Design review of a nanobody against a HigA family antidote protein

The target was the addiction module antidote protein, HigA family, from unclassified Candidatus Rokubacteria.

Target sequence: MKPRHPIHPGEILLEEFLRPAGLHQRQLAAKLGWTAAKLNELVKGKRGVTADSALDLAKALGTSPELWMNLQMMWDLRRAEIRRKAS

Starting nanobody, numbered sequentially along the chain: DVQLVESGGGLVQPGGSLRLSCAASGDIFLILRNGWYRQAPGKQRELVATIIYSGRTNYADSVKGRFTISRDNAKNTVYLQMNSLRPEDTAVYYCNARIVDGSSRIRHYWGQGTLVTVSS

Predicted structure:
Amino acid sequence: MKPRHPIHPGEILLEEFLRPAGLHQRQLAAKLGWTAAKLNELVKGKRGVTADSALDLAKALGTSPELWMNLQMMWDLRRAEIRRKAS
Amino acid sequence: DVQLVESGGGLVQPGGSLRLSCAASGDIFLILRNGWYRQAPGKQRELVATIIYSGRTNYADSVKGRFTISRDNAKNTVYLQMNSLRPEDTAVYYCNARIVDGSSRIRHYWGQGTLVTVSS
């Protein structure tokens, strides 16, 4: 049975916030004061969540900023664990 | 490992009320969605109500205005307040949750169910 990959904060953002609300990335980026590229990189898992980004997301989406920081922390930790076991 | 446990079922007269609880325990980082489903004997399980992380709710048409889903995040517990109960509400009620566990994985969990009987 193959292990499941850890969830990136961007996947939570896309699948649990954007898609259910019918919000386009462009609309959210404008609300956040972000470039479209910054948001797209987050959604695709190419960019992590910083504390500043977590505060912006929390305000725009009605979450706590800790939600995003904890998702990022768990992503980083789980990825490191997988890397270390694979070596 | 996560476990969901329903409680609060029982026998009640038509027009009465019950409050169901579903407590989640175990390896939980975040509950993304809670749901209540029900299954009457010989019928398919049907959705009753959902609540997502942001607090937005959704209800089956058959229960709108009578049932209310709510959540206490500090207790990892979801509730279903059932008012104006009817005999057709008789079913086993199951809670469901979509959960990010401590390994940062999304999984779906079901409780064992609690019986609600509405009869005169």

All structures and binding effects described here were computed, not measured.

The first candidate, Y53V in the nanobody's CDR2, was predicted to strengthen binding and became the baseline for further mutations. The tyrosine had rested against target F17, T63 and L67, and valine kept F17 and L67 while giving up T63. A compact hydrophobic side chain apparently suited this patch better than a large ring with a polar tip.

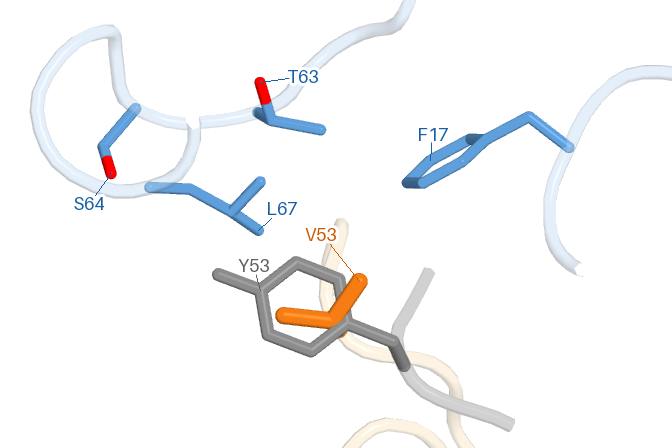
Y53V with target F17, T63, S64 and L67, showing the old side chain in gray, the new one in orange and target residues in blue. The close-ups each come from a single predicted structure, whose polar contacts are dashed; a bond that most other predictions lack is treated as absent in the text.

S54D, at the neighboring position, ranked worse than the baseline and was dropped. Serine had only grazed target L61, G62 and T63, and with aspartate the nanobody could not be placed reliably. A charge may have been unwelcome so near the hydrophobic patch around target F17.

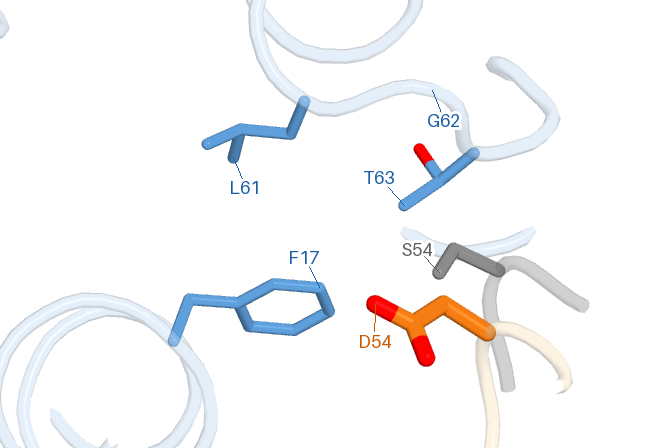
S54D with target F17, L61, G62 and T63.

The CDR2 mutation I52T was expected to reduce affinity and was not kept. Isoleucine had made no consistent contact with the target, and the threonine candidate had no dependable binding geometry. The position became more polar, but the contacts did not explain the loss.

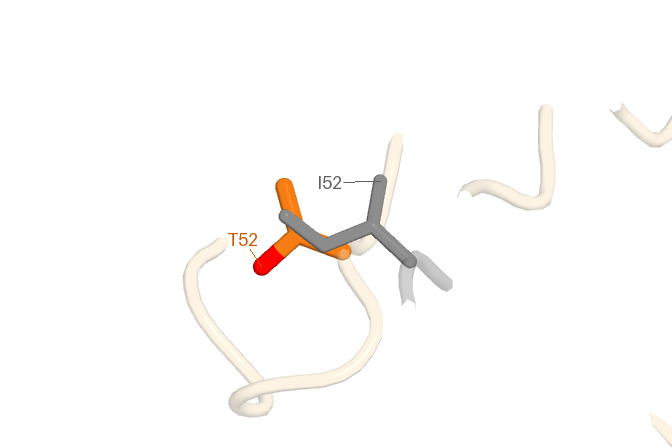
I52T, with no target residue near enough to be drawn.

In CDR1, L30D was predicted to weaken binding greatly, leaving the baseline unchanged. Leucine had lain against target L67, whereas aspartate gave no trustworthy model of the complex. Replacing a contact between leucines with a carboxylate, which is costly to remove from water, was the likely problem.

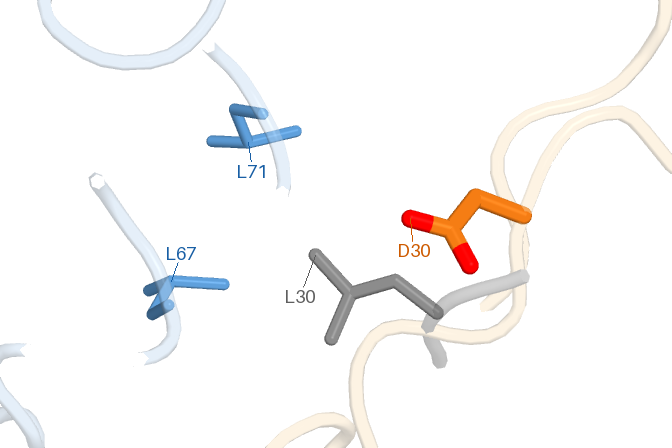
L30D beside target L67 and L71.

S103Y in CDR3 ranked about the same as the baseline and was not adopted. Serine had brushed target R4 and R78, and tyrosine made only marginal contact with R78. The larger ring seemed to find little extra surface to use.

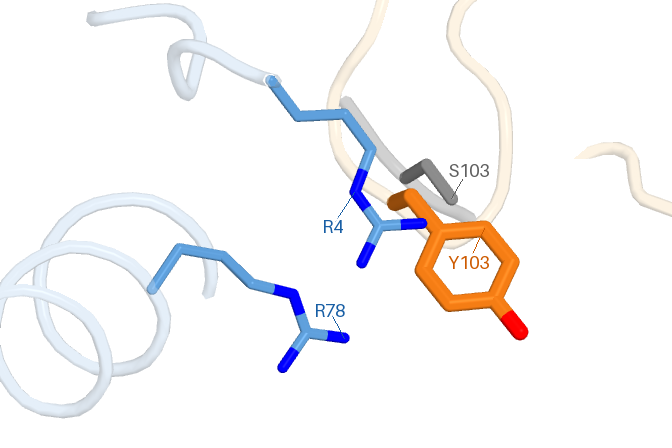
S103Y with target R4 and R78.

One residue along, S104D ranked far worse and was rejected. Serine had fitted against target P6 and M74 and formed a hydrogen bond to the backbone of target I7. The aspartate candidate could not be positioned with confidence, suggesting that this site had trouble accommodating a larger, charged group.

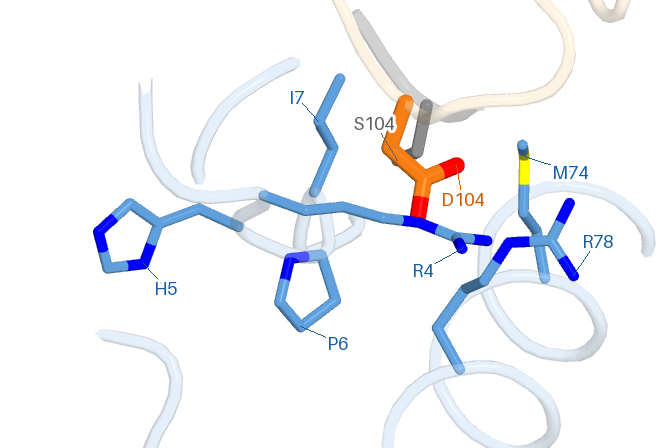
S104D among target R4, H5, P6, I7, M74 and R78.

D101T, also in CDR3, was expected to enhance affinity substantially and joined Y53V in the baseline. Both aspartate and threonine only skimmed target M74, so direct contacts did not account for the gain. Removing a charge near a hydrophobic surface, or altering the loop's preferred shape, might have contributed.

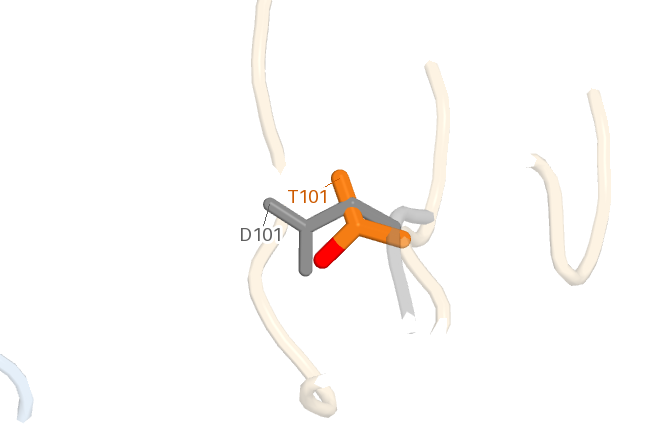
D101T, with no target residue within drawing distance.

S104L was predicted to impair binding severely and was discarded. In place of serine's fit against target P6 and M74 and its hydrogen bond to the I7 backbone, leucine produced no reliable bound arrangement. Since leucine is uncharged, this pointed to size or the missing hydroxyl as a difficulty.

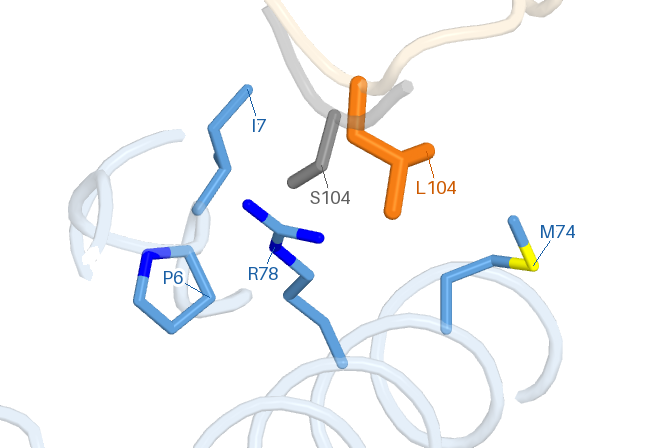
S104L with target P6, I7, M74 and R78.

Back in CDR2, I52L ranked better and was carried forward with Y53V and D101T. In the baseline, isoleucine had only just reached target E16, while leucine settled against target P20. Nanobody R56 also gained packing against P20, although nanobody L30 and V53 both lost target L67. The two side chains differ only in branching, so the benefit probably came from a shape that fitted the proline better.

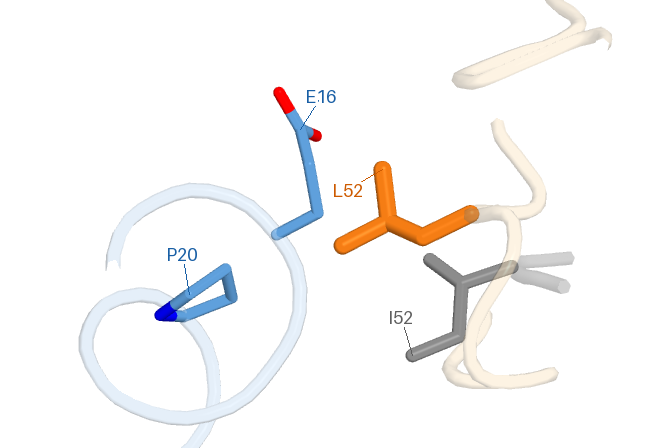
I52L near target E16 and P20.

The CDR1 mutation L32P was expected to reduce affinity sharply and was set aside. Leucine had covered target I12 and E16, but proline reached only E16. Elsewhere, nanobody R56 lost its packing against target P20, and nanobody V100 lost target I7. Nanobody S104 gained a hydrogen bond between its backbone and that of target I7, plus contact with target R78, without offsetting the damage. Proline probably left I12 less covered and may also have distorted the loop.

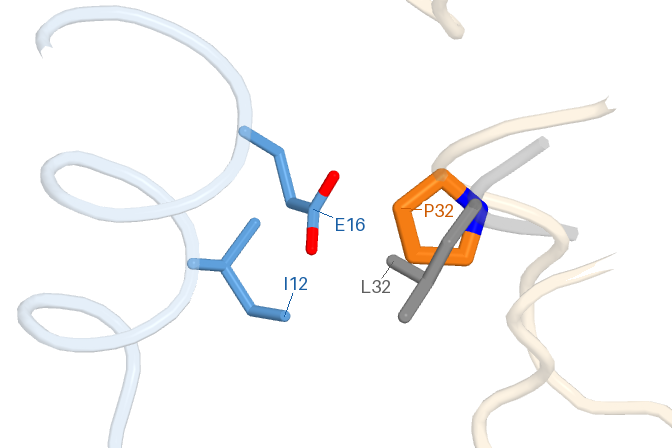
L32P against target I12 and E16.

F29M, in the same loop, ranked far worse, and the baseline stood. The phenylalanine ring had spanned N70, L71 and M74 on a target helix, of which methionine retained only M74. Nanobody L30 regained target L67, but nanobody S104 lost both target P6 and its hydrogen bond to target I7. A flexible hydrophobic chain seemed a poor substitute for the broad ring, with effects extending to CDR3.

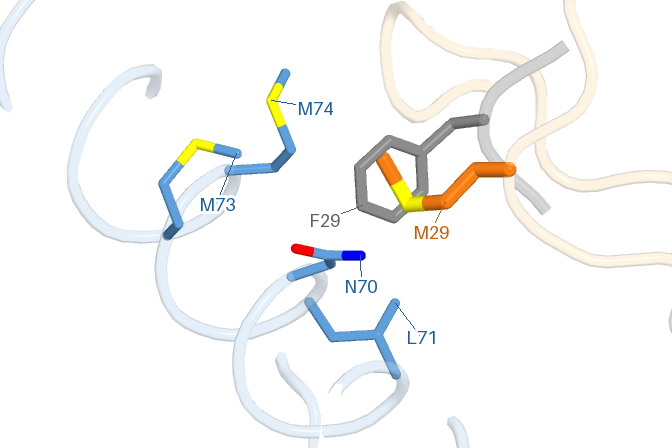
F29M with target N70, L71, M73 and M74.

S104Y was predicted to weaken binding markedly and was not retained. Tyrosine kept serine's contact with target M74 but lacked the P6 contact and the hydrogen bond to I7. Nanobody L30 and R56 lost their packing against target L71 and P20, respectively, and the backbone of nanobody G102 lost its hydrogen bond to target R78. Losses across all three loops suggested that the bulky ring had shifted the whole nanobody.

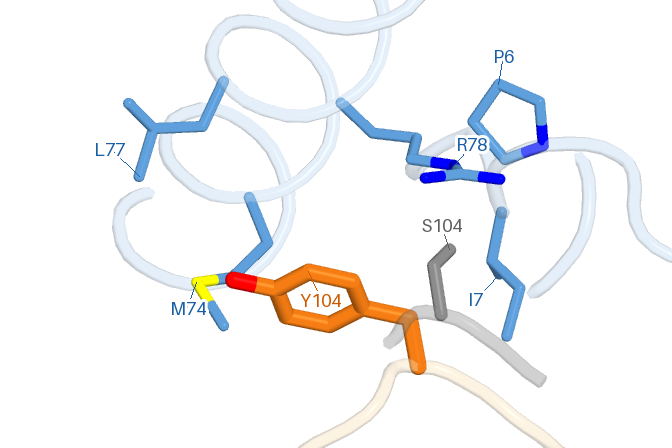
S104Y among target P6, I7, M74, L77 and R78.

The V53T candidate ranked far worse, so valine stayed. Both residues lay against target F17, and the contacts alone did not explain the difference. Threonine has nearly the shape of valine but replaces a methyl with a hydroxyl, which may have been costly to bury beside an aromatic ring.

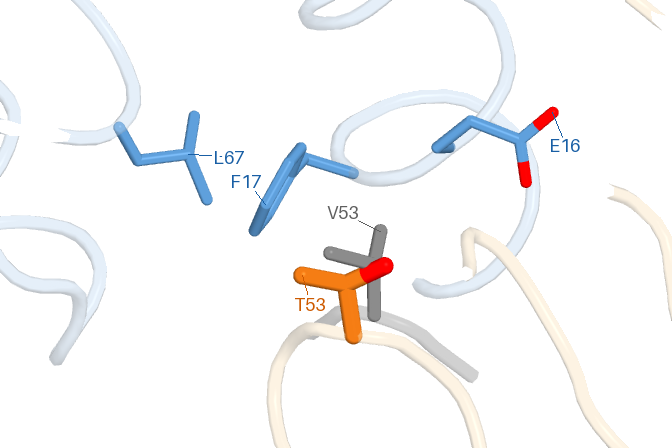
V53T with target E16, F17 and L67.

R107W in CDR3 was expected to reduce affinity considerably and was dropped. Arginine had no persistent partner on the target, whereas tryptophan leaned on target K2. The added contact left the decline unexplained, though an effect on the nanobody's own loop was possible.

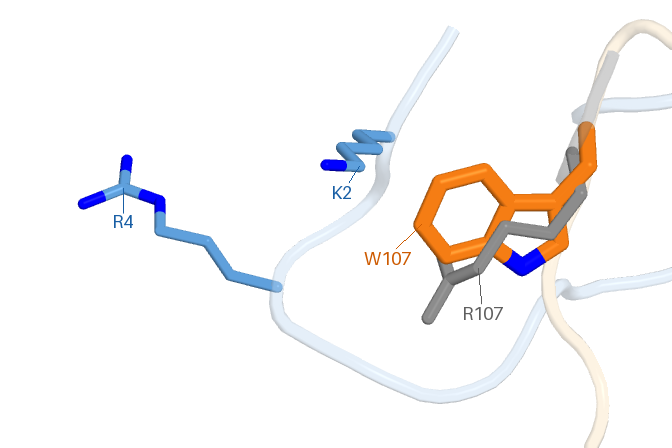
R107W near target K2 and R4.

In CDR2, S54W was predicted to impair binding greatly and was rejected. Serine touched target F17 in this baseline, as did tryptophan. However, nanobody L52 and R56 lost their packing against target P20, and nanobody L30 lost target L71. Together with S54D, this suggested that a small, neutral residue here let the surrounding side chains seat well.

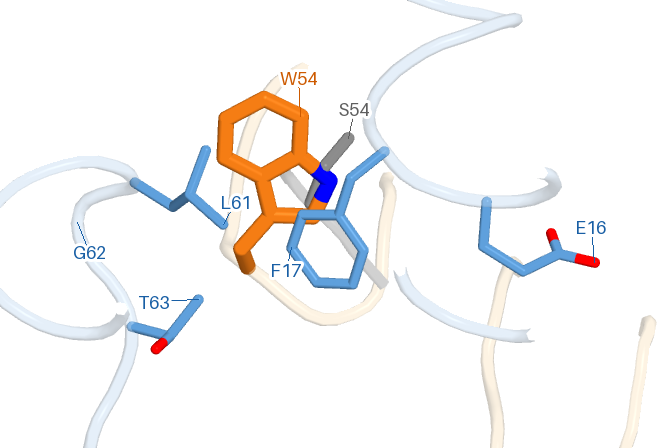
S54W with target E16, F17, L61, G62 and T63.

S104D, repeated on the baseline that now included D101T and I52L, again ranked far worse and was not kept. This time aspartate could be placed. Like serine, it touched target M74 and hydrogen bonded to the I7 backbone, but it exchanged the P6 contact for packing against I7 and R78. The hydrogen bond alone was therefore not enough, and serine's small size and fit against P6 offered a more consistent explanation across the mutations at this position.

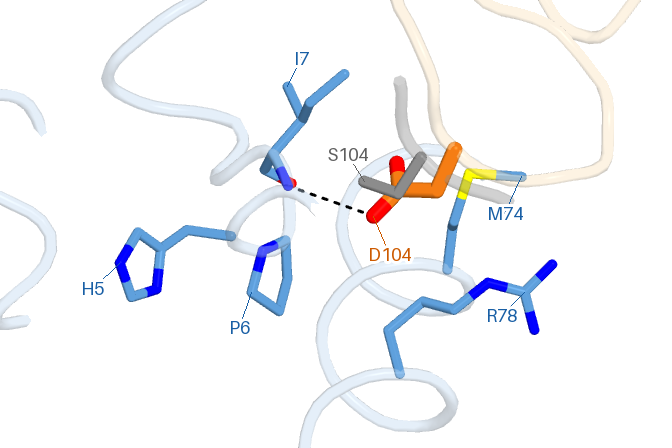
S104D with target H5, P6, I7, M74 and R78.

L32N was expected to reduce affinity steeply and left the baseline as it was. Leucine had sat against target I12 and E16, while asparagine yielded no convincing placement of the nanobody. As with proline, losing leucine's hydrophobic reach toward I12 was a plausible cause.

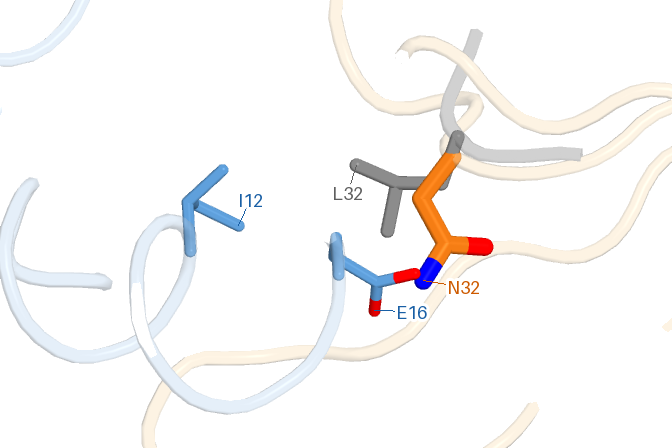
L32N overlaid on the earlier design's pose, with target I12 and E16.

L30F ranked far worse and was not adopted. Leucine contacted target L71 in this baseline, and phenylalanine reached both L67 and L71, so the contacts gave no clear reason for the drop. Taken with L30D, the result suggested that the position depended on leucine's size and shape as well as its hydrophobicity.

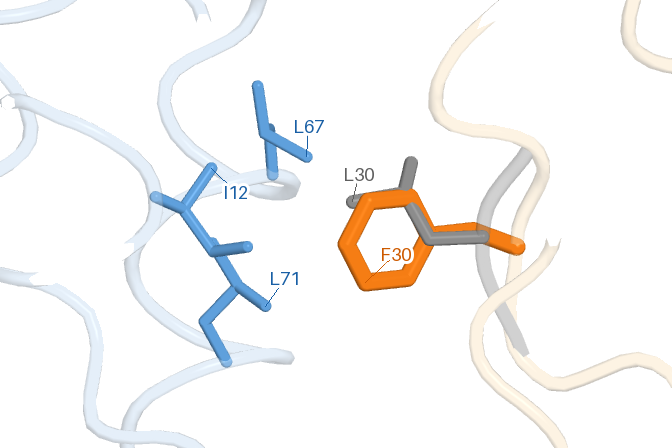
L30F with target I12, L67 and L71.

The best design overall combined I52L, Y53V and D101T. It ranked far better than the starting nanobody, and its interface was predicted with confidence.

Final sequence: DVQLVESGGGLVQPGGSLRLSCAASGDIFLILRNGWYRQAPGKQRELVATILVSGRTNYADSVKGRFTISRDNAKNTVYLQMNSLRPEDTAVYYCNARIVTGSSRIRHYWGQGTLVTVSS

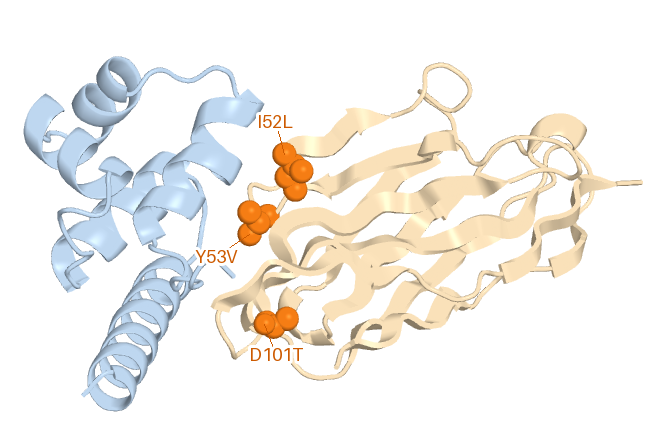
The final complex, with the target in pale blue, the nanobody in pale orange and the side chains changed by I52L, Y53V and D101T as orange spheres.

The predictions favored a largely hydrophobic interface with closely matched side chain sizes. In CDR1, that meant an aromatic F29 across target N70, L71 and M74, with leucines at position 30 against target L71 and at position 32 against target I12 and E16. In CDR2, they favored aliphatic L52 on target P20, and compact, nonpolar V53 with small, neutral S54 on target F17. In CDR3, they preferred threonine to aspartate at 101, for reasons the contacts did not reveal, and serine at 104, fitted against target P6 and M74 and hydrogen bonded to the I7 backbone.

Other modelled contacts came from nanobody positions that were never mutated, so their importance remained untested. R98 formed a salt bridge with target E16, R56 lay on target P20 and A21, V100 met target I7 and M74, I106 met target I7, and the G102 backbone hydrogen bonded to target R78.

The predictions argued against aspartate or large rings at nanobody positions 30, 54 and 104, leucine at 104, threonine at 52 or 53, proline or asparagine at 32, methionine at 29 and tryptophan at 107. They favored modest adjustments of shape and polarity over added bulk, even where a larger side chain touched more of the target.